Target, a GST N-terminal domain-containing protein from Gammaproteobacteria (possibly a single domain of it): MSENYTLYQYESCPFCYRVRLFLDEAGITLQLKDTMMDQGAFVELIRGGGSPTVPCLRIEDSSGDVRWLYESLDIIKFLKERKNQGNGFVD

Starting antibody Fv: VH: QVQLVQSGAEVKKPGASVKVSCKAFGYNFLEYLIHWVRQAPGQGLEWVGWIFPQYNVTNYAQKFQGRVTMTRDTSISTAYMELSRLRSDDTAVYYCARTPPGDMYMDIWGQGTMVTVSS VL: DIQMTQSPSSVSASVGDRVTIACRASESVGSRLNWYQQRPGKAPQLLIYAADRLQSGVPSRFSGSGSGTDFTLTINSLQPEDFATYYCQQHKTLTHTFGGGTKLEIK

Folding the sequences together gives this model.
Amino acid sequence: MSENYTLYQYESCPFCYRVRLFLDEAGITLQLKDTMMDQGAFVELIRGGGSPTVPCLRIEDSSGDVRWLYESLDIIKFLKERKNQGNGFVD
Amino acid sequence: QVQLVQSGAEVKKPGASVKVSCKAFGYNFLEYLIHWVRQAPGQGLEWVGWIFPQYNVTNYAQKFQGRVTMTRDTSISTAYMELSRLRSDDTAVYYCARTPPGDMYMDIWGQGTMVTVSS
Amino acid sequence: DIQMTQSPSSVSASVGDRVTIACRASESVGSRLNWYQQRPGKAPQLLIYAADRLQSGVPSRFSGSGSGTDFTLTINSLQPEDFATYYCQQHKTLTHTFGGGTKLEIK
């Protein structure tokens, strides 16, 4: 089943850069939202995820259920697992 | 050098309001949350709330909801905390502290502002 | 609100001792727990973030461990400058909470 991913981040954040570097190396494309340039993205993050920290991955499954995954290393681990399972990525 | 410099000590009567300032130096004020944390004499740390200066977005501890207002002036890189309807148990040192957006730790703290509420 | 309980509330120890301070959350906070040191008359300073990561410039005699609800701060080979009060702080939610503190006194 296909999942829909959005990474909440901003350009100069070192932890966000860690995730973006992994995405480049893994050939993964997903939606980025910039919490420093887009107030709507920041408000989505704090109200949906419960913390203003970045990076945070918003994971929406096919039934519309949403999970918010914080911490750059946990995000990378999750995406590696999904890529190995062949779930829903665009190269 | 990165630092936060707070306004001086205040003495207030019960029922009054106090506004404490916190001026940031040496970094991009808009990118870091500013927390306010208080400490009553001989007591532990108590989180009051945070402000995100980029968007003037705030979040307050439930205990202070309705009595605290956090604001900022981006032109002078200064955050403010105003506490109204003061009581004697609001007597405390009030600290500001910044948090990078990548993790929620308070890495730089202001020197503290003593607020004394006495009748 | 997530409540944080620290134990002991105070401890007296000698230079060179190993000291362990505990912090327990009322519900899981994952690894979203920080430790701060506050020397008398000073603002707090960050020691440990993400439960077990040392802040830059913090001596290696400090270490943190734990996840979920139970956390510890350990000071190996206590030094005179370690006389302070230590606080844990959770940030899993928008409403942050500190533990009540542990006062460390050097004999």
């Amino acid at each position: 089943m296909s999942e829909n991913y959005t990474l909440y981040q901003y350009e100069s954040c070192p932890f966000c850069y860690r995730v973006r570097l992994f995405l480049d190396e893994a050939g993964i494309t997903l939606q980025l939202k910039d919490t420093m340039m887009d107030q709507g993205a920041f408000v989505e993050l704090i109200r949906g995820g419960g913390s203003p920290t970045v990076p945070c991955l918003r994971i929406e499954d096919s039934s519309g259920d949403v999970r918010w995954l914080y911490e750059s290393l946990d995000i990378i681990k999750f995406l590696k697992e999904r890529k190995n399972q062949g779930n829903g990525f665009v190269d | 050098q990165v630092q936060l410099v707070q306004s001086g000590a205040e003495v207030k009567k019960p029922g009054a309001s106090v506004k404490v300032s916190c001026k940031a130096f040496g970094y991009n004020f808009l990118e870091y949350l500013i927390h306010w944390v208080r400490q009553a004499p001989g007591q532990g740390l108590e989180w009051v709330g945070w402000i995100f200066p980029q968007y003037n977005v705030t979040n307050y501890a439930q205990k202070f909801q309705g009595r605290v207002t956090m604001t900022r002036d981006t032109s002078i890189s200064t955050a403010y905390m105003e506490l109204s309807r003061l009581r004697s148990d609001d007597t405390a040192v009030y600290y500001c502290a910044r948090t990078p957006p990548g993790d929620m730790y308070m890495d730089i703290w202001g020197q503290g502002t003593m607020v004394t509420v006495s009748s | 609100d997530i409540q944080m309980t620290q134990s002991p509330s105070s401890v007296s120890a000698s230079v060179g001792d190993r000291v362990t301070i505990a912090c327990r959350a009322s519900e899981s906070v994952g690894s979203r727990l920080n430790w701060y040191q506050q020397r008398p008359g000073k603002a707090p300073q960050l020691l440990i973030y993400a439960a077990d990561r040392l802040q830059s410039g913090v001596p290696s005699r400090f270490s943190g461990s734990g996840s979920g609800t139970d956390f510890t701060l350990t000071i190996n080979s206590l030094q005179p400058e370690d006389f302070a009060t230590y606080y844990c702080q959770q940030h899993k939610t928008l409403t942050h909470t500190f533990g009540g503190g542990t006062k460390l006194e050097i004999k």

The antibody sat across several target loops and a helix. On one side, its CDR-H2 covered target residues T35 to Q39 and the helical F42 and I46, largely with aromatic side chains. In the middle, CDR-L3 and CDR-H3 shared the target loop from G50 to V54, each making a main-chain hydrogen bond to it, and CDR-H3 also reached target Y10. On the other side, light-chain R32 met target Y70 and E71.

All structures and binding outcomes described here were predicted by computation, and none was measured. Residues are numbered sequentially along each chain, not by an antibody numbering scheme. Each design was built on the best one so far, called the baseline, and compared with it.

## Design 1: CDR-H2 and CDR-H3

The heavy-chain replacements Q54R, Y55W and G102F were together predicted to strengthen binding greatly. Heavy-chain G102 had only grazed the target, whereas phenylalanine lay against target C13, P14 and F15, a nonpolar patch well suited to a ring. Heavy-chain R54 kept the glutamine's hydrogen bond to the backbone of target M36 and added packing against that residue, as did heavy-chain P101.

At heavy-chain position 55, tyrosine had made hydrogen bonds to the target backbone from T35 to Q39. Tryptophan kept only the bond to T35 but spread over M36 to Q39 and F42. Burying more surface probably outweighed the lost polar contacts, although no single replacement could be credited. All three were carried forward as the new baseline.

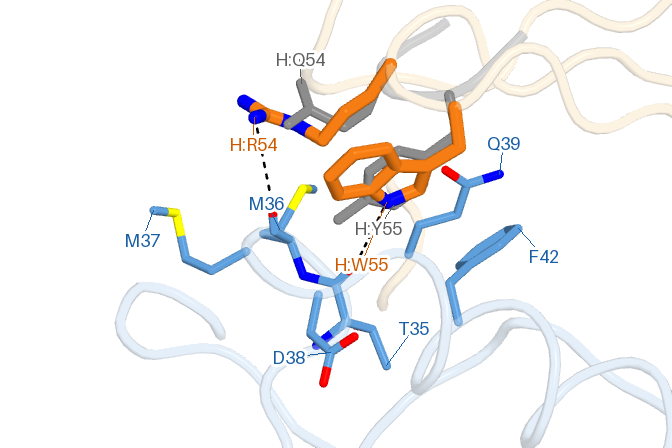
Heavy-chain Y55W and Q54R beside target T35 to Q39 and F42, with old side chains in gray, new ones in orange and target residues in blue. Dashes in these pictures mark polar contacts in a single prediction; only those that persist from model to model count as bonds in the text.

## Design 2: Heavy-chain positions 52, 102 and 103

With heavy-chain F52Y, F102L and D103G, predicted binding was much weaker. In the baseline, heavy-chain F52 rested on target M36 and F42, heavy-chain F102 covered target C13 to F15, and heavy-chain D103 only brushed target T53. The variant could not be placed reliably on the target, so there were no new contacts to interpret. A hydroxyl in a nonpolar contact, a lost ring and a more flexible CDR-H3 were all plausible costs. The baseline was kept.

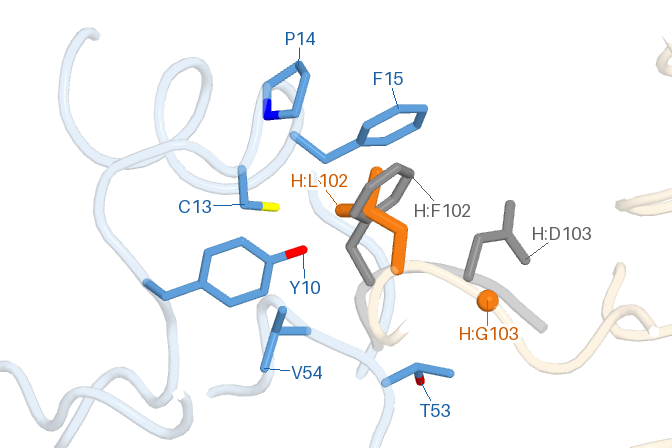
Heavy-chain F102L and D103G, shown with target Y10, C13, P14, F15, T53 and V54.

## Design 3: Light-chain position 32

Light-chain R32Y, made alone, was expected to reduce affinity. The arginine had leaned on target Y70 and formed a salt bridge with target E71. Tyrosine touched both residues but had no charge to offer the glutamate, and heavy-chain M104 also lost its contact with target T53. This suggested that charge pairing was worth more here than aromatic surface, and the arginine stayed.

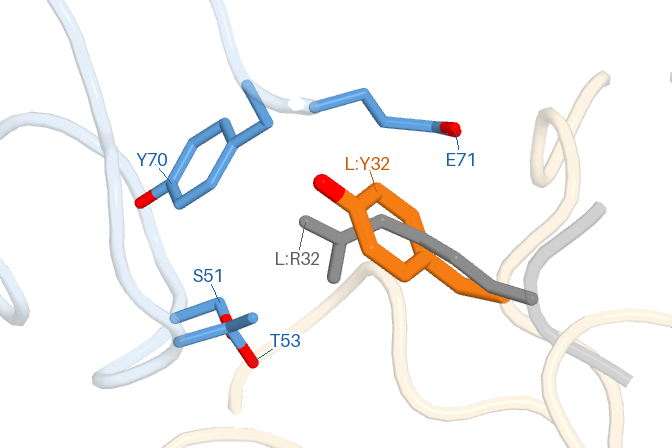
Light-chain R32Y with target S51, T53, Y70 and E71.

## Design 4: Heavy-chain position 33

The single replacement L33Y in the heavy chain gave a better predicted binder. Leucine had scarcely reached target P52. The longer tyrosine packed against target F42 and P52 and hydrogen-bonded to the P52 backbone, linking the helix and the central loop through one side chain. Aromatic rings sit well against proline, and the hydroxyl had a partner, which probably explained the gain.

Nearby, heavy-chain W50 gave up its contact with target F42, while light-chain L94 gained contacts with target I46 and P52. This design became the baseline.

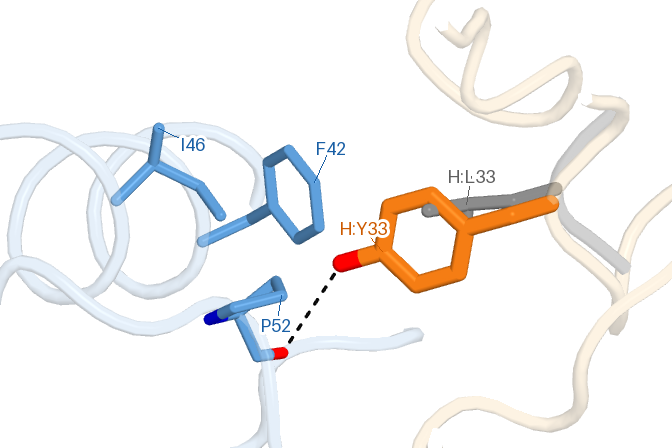
Heavy-chain L33Y with target F42, I46 and P52.

## Design 5: CDR-H1, CDR-H2 and CDR-L3

Heavy-chain Y33A and W55F, combined with light-chain T93G, were predicted to weaken binding. Alanine lost everything the tyrosine had done at target F42 and P52. Heavy-chain F55 covered the same residues as tryptophan but, lacking the ring NH, made no hydrogen bond to target T35. Light-chain position 93 remained at the fringe of the interface.

Elsewhere, heavy-chain W50 and F102 picked up packing, but heavy-chain M104 and light-chain L94 lost some, and the main-chain bond from heavy-chain P101 to target V54 disappeared. The missing ring and hydrogen bonds were the likeliest costs. None of these replacements was retained.

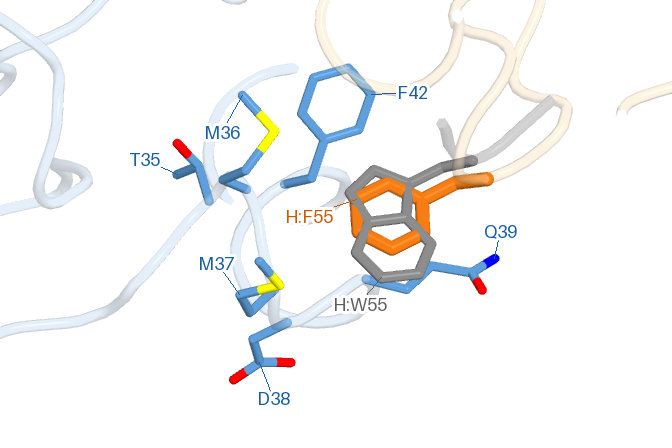
Heavy-chain W55F with target T35 to Q39 and F42.

## Design 6: Heavy-chain positions 50, 54 and 102

Heavy-chain W50K, R54L and F102L made a far poorer predicted binder, and the baseline stood. The original side chains had engaged target I46, M36 and the C13 to F15 patch, respectively, so three parts of the interface changed at once. No trustworthy arrangement of the complex emerged. Putting a charge beside an isoleucine, removing a hydrogen-bond donor and shrinking a hydrophobic contact could each have contributed.

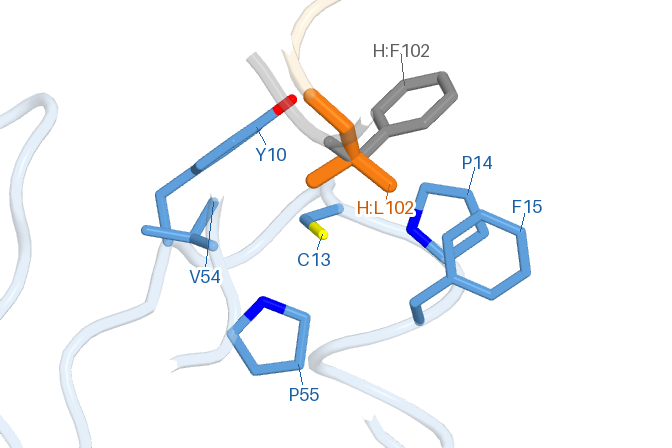
Heavy-chain F102L, with the variant laid onto the earlier design's pose, beside target Y10, C13, P14, F15, V54 and P55.

## Design 7: CDR-L2 and CDR-L3

Predicted binding was weaker after the light-chain replacements D52S and H96W. Neither position made a consistent contact with the target before or after, so the contacts did not explain the result. An indirect effect on the antibody's own loops was possible. Both replacements were dropped.

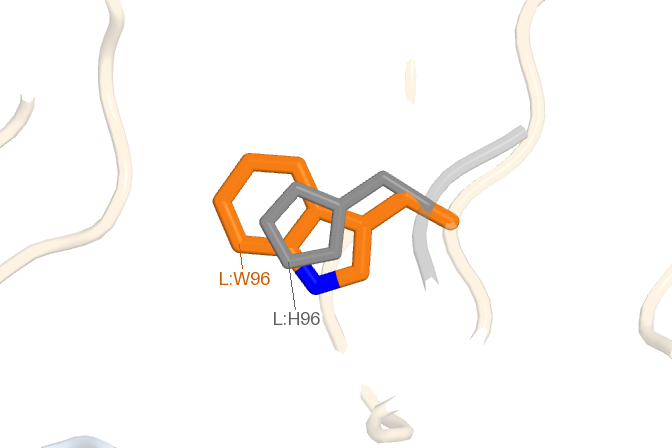
Light-chain H96W, with no target residue close enough to be drawn.

## Design 8: CDR-H2, CDR-L1 and CDR-L3

Combining heavy-chain F52M with light-chain R32Q and L94F was expected to reduce affinity sharply. In this baseline, light-chain R32 hydrogen-bonded to target S51 and T53 as well as engaging Y70 and E71. The shorter, neutral glutamine only skimmed target S51 and E71. Light-chain F94 preserved the leucine's packing but lost its main-chain hydrogen bond with target G50.

Heavy-chain M52 still met target M36 and F42, although heavy-chain E31 came away from M36. The loss of polar contacts by the light chain was a reasonable explanation, consistent with design 3, but it was not isolated. The baseline did not change.

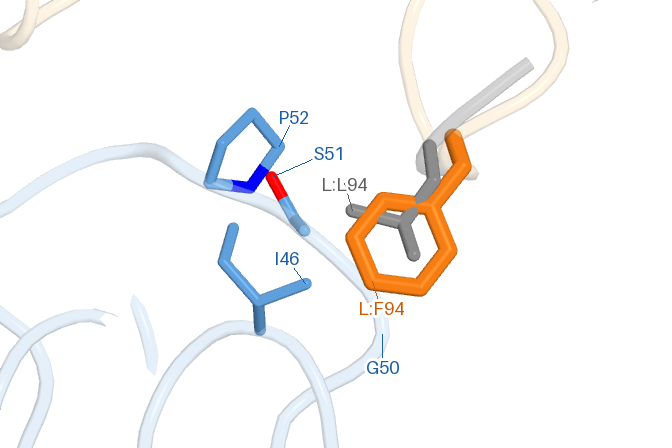
Light-chain L94F with target I46, G50, S51 and P52.

## Design 9: CDR-H1, CDR-H3 and CDR-L3

Heavy-chain Y33N and F102L with light-chain L94W were predicted to weaken binding greatly, and were not kept. They removed the rings that lay on target F42 and P52 and on target C13 to F15, while adding bulk beside target G50. The modelled complex was too uncertain to show which change mattered. All three designs containing heavy-chain F102L had behaved this way, which cast suspicion on it, though it had always come with other replacements.

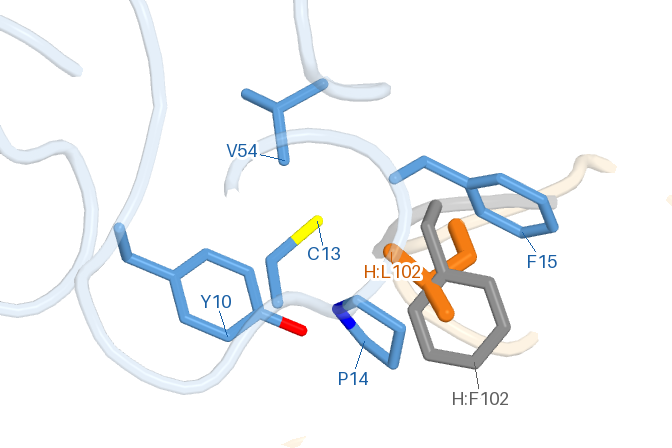
Heavy-chain F102L with target Y10, C13, P14, F15 and V54.

## Design 10: Heavy-chain position 103

Heavy-chain D103N left predicted binding essentially unchanged. Aspartate and asparagine both made only glancing contact with target T53, so the negative charge appeared to matter little. Heavy-chain P101 lost its packing against target M36, and light-chain R32 its hydrogen bond to target T53, without an evident net penalty. The baseline kept its aspartate.

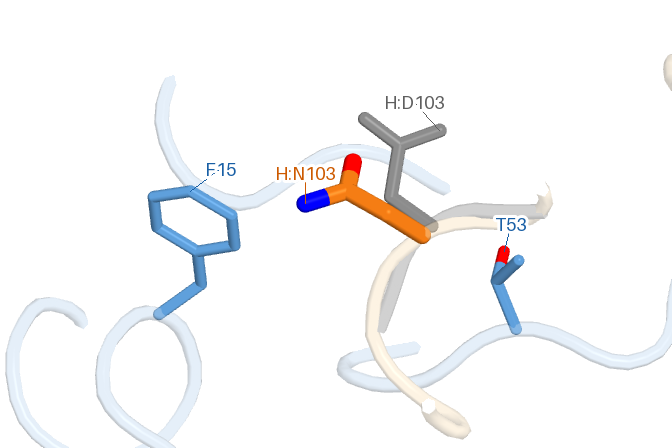
Heavy-chain D103N with target F15 and T53.

## Design 11: Heavy-chain positions 54 and 103

The design carrying heavy-chain R54S and D103Q was a poorer predicted binder and was set aside. The short serine kept neither the arginine's packing against target M36 nor its hydrogen bond to that backbone. Heavy-chain position 103 stayed marginal, now brushing target F15 instead of T53. Since it had tolerated an amide in design 10, losing the arginine was the likelier cause, although glutamine was not tested alone.

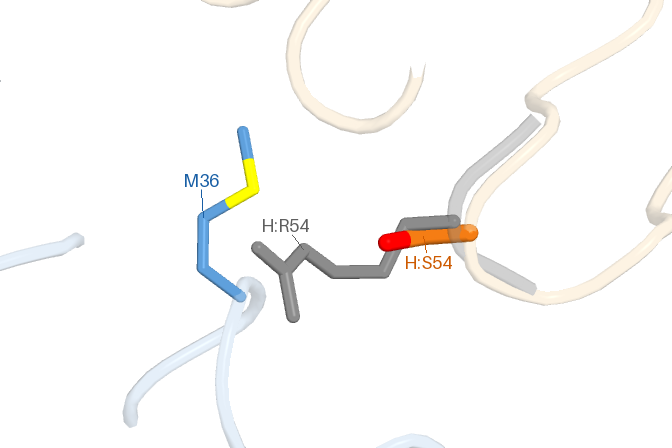
Heavy-chain R54S with target M36.

## Design 12: CDR-H2 and CDR-L3

Predicted binding was far weaker with heavy-chain F52L and T58R plus light-chain L94T. The smaller, more polar threonine retained the contact with target I46 and the main-chain bond to G50, but no longer packed along target G50 to P52. Heavy-chain L52 still reached target M36 and F42, and heavy-chain position 58 had no stable contact in either form.

Heavy-chain Y33 also lost its hydrogen bond to target P52, and heavy-chain E31 its contact with target M36. A looser fit around the central loop may have accounted for much of the decline. The baseline was retained.

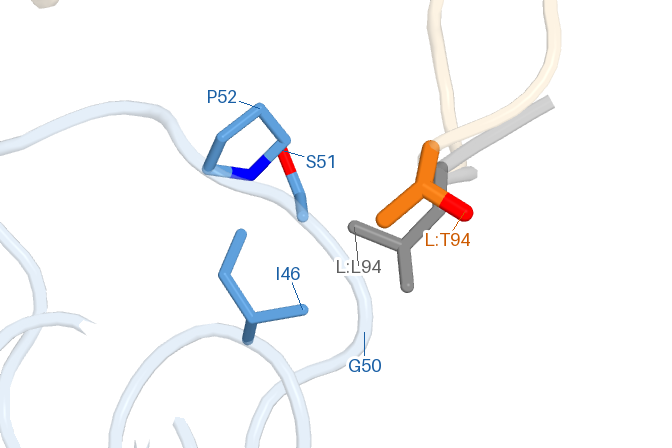
Light-chain L94T with target I46, G50, S51 and P52.

## Design 13: Heavy-chain positions 30 and 104

Heavy-chain L30T and M104G were expected to enhance affinity. The contacts offered no clear reason. Threonine, like the leucine before it, hardly met target M36, while glycine gave up the methionine's packing against target P52 and T53. Glycine might have relieved crowding or let CDR-H3 settle more comfortably, but this was conjecture, and either replacement could have been responsible. Both went into the new baseline.

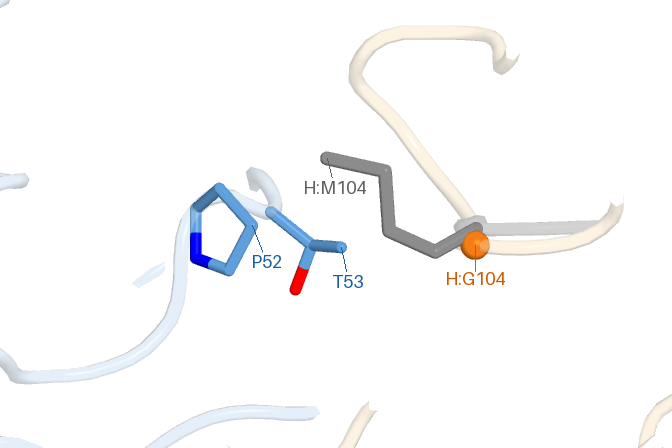
Heavy-chain M104G with target P52 and T53.

## Design 14: Heavy-chain position 101

With heavy-chain P101M, expected affinity stayed about the same. Methionine preserved the proline's contacts with target Y10 and M36 and its main-chain bond to V54, and added packing against target T35, F42 and V54. The extra surface may have been offset by the cost of ordering a flexible residue where proline had stiffened the loop. Proline remained in the baseline.

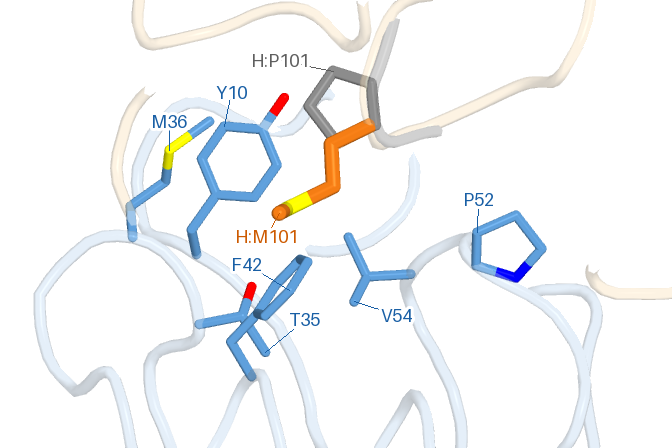
Heavy-chain P101M with target Y10, T35, M36, F42, P52 and V54.

## Design 15: Heavy-chain positions 33, 54 and 101

Heavy-chain Y33W, R54G and P101T were predicted to weaken binding by a wide margin. The baseline residues had each combined packing with a hydrogen bond to the target backbone, at P52, M36 and V54 respectively. The variant had no dependable placement, so the cause could only be guessed. Tryptophan lacked the tyrosine's hydroxyl, glycine removed the arginine's reach, and threonine lifted the proline's restraint on the loop. None was adopted.

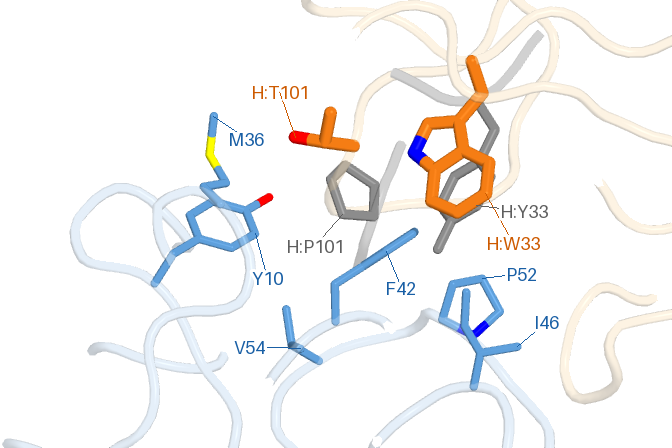
Heavy-chain P101T and Y33W with target Y10, M36, F42, I46, P52 and V54.

## The resulting antibody

The best overall was design 13, a far better predicted binder than the starting antibody. It carried heavy-chain L30T, L33Y, Q54R, Y55W, G102F and M104G, with the light chain unchanged.

Final sequence: VH: QVQLVQSGAEVKKPGASVKVSCKAFGYNFTEYYIHWVRQAPGQGLEWVGWIFPRWNVTNYAQKFQGRVTMTRDTSISTAYMELSRLRSDDTAVYYCARTPPFDGYMDIWGQGTMVTVSS VL: DIQMTQSPSSVSASVGDRVTIACRASESVGSRLNWYQQRPGKAPQLLIYAADRLQSGVPSRFSGSGSGTDFTLTINSLQPEDFATYYCQQHKTLTHTFGGGTKLEIK

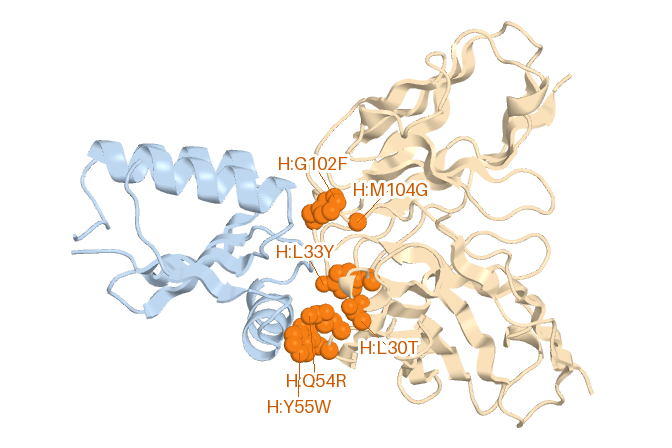
The whole final complex, with the target in pale blue, the antibody in pale orange and the side chains that differ from the start as orange spheres.

## What the predictions favored

The final interface was modelled with confidence, and it combined broad nonpolar packing with hydrogen bonds to the target backbone. The clearest single preference was for tyrosine at heavy-chain position 33, spanning target F42 and P52. Around target M36 and F42, the predictions favored aromatic heavy-chain F52 and W55 beside a long hydrogen-bond donor, heavy-chain R54. They also favored the ring of heavy-chain F102 over target C13 to F15, and retained heavy-chain W50 against target I46, although the evidence for these five positions came only from combined replacements.

In the light chain, the favored residues were a positively charged R32, bonding to target E71, S51 and T53, and a medium-sized hydrophobic L94, fitting target I46 and G50 to P52 while keeping its main-chain bond. Heavy-chain position 101 accepted proline or methionine, both bonded to the backbone of target V54. Heavy-chain position 103 did not need its charge, and heavy-chain position 104 could do without a side chain.

The predictions argued against removing the charge opposite target E71, and against combinations that shrank the interface aromatics, shortened heavy-chain R54 or resized light-chain L94. Added contact did not always improve predicted binding, and positions away from the target were not automatically safe to change.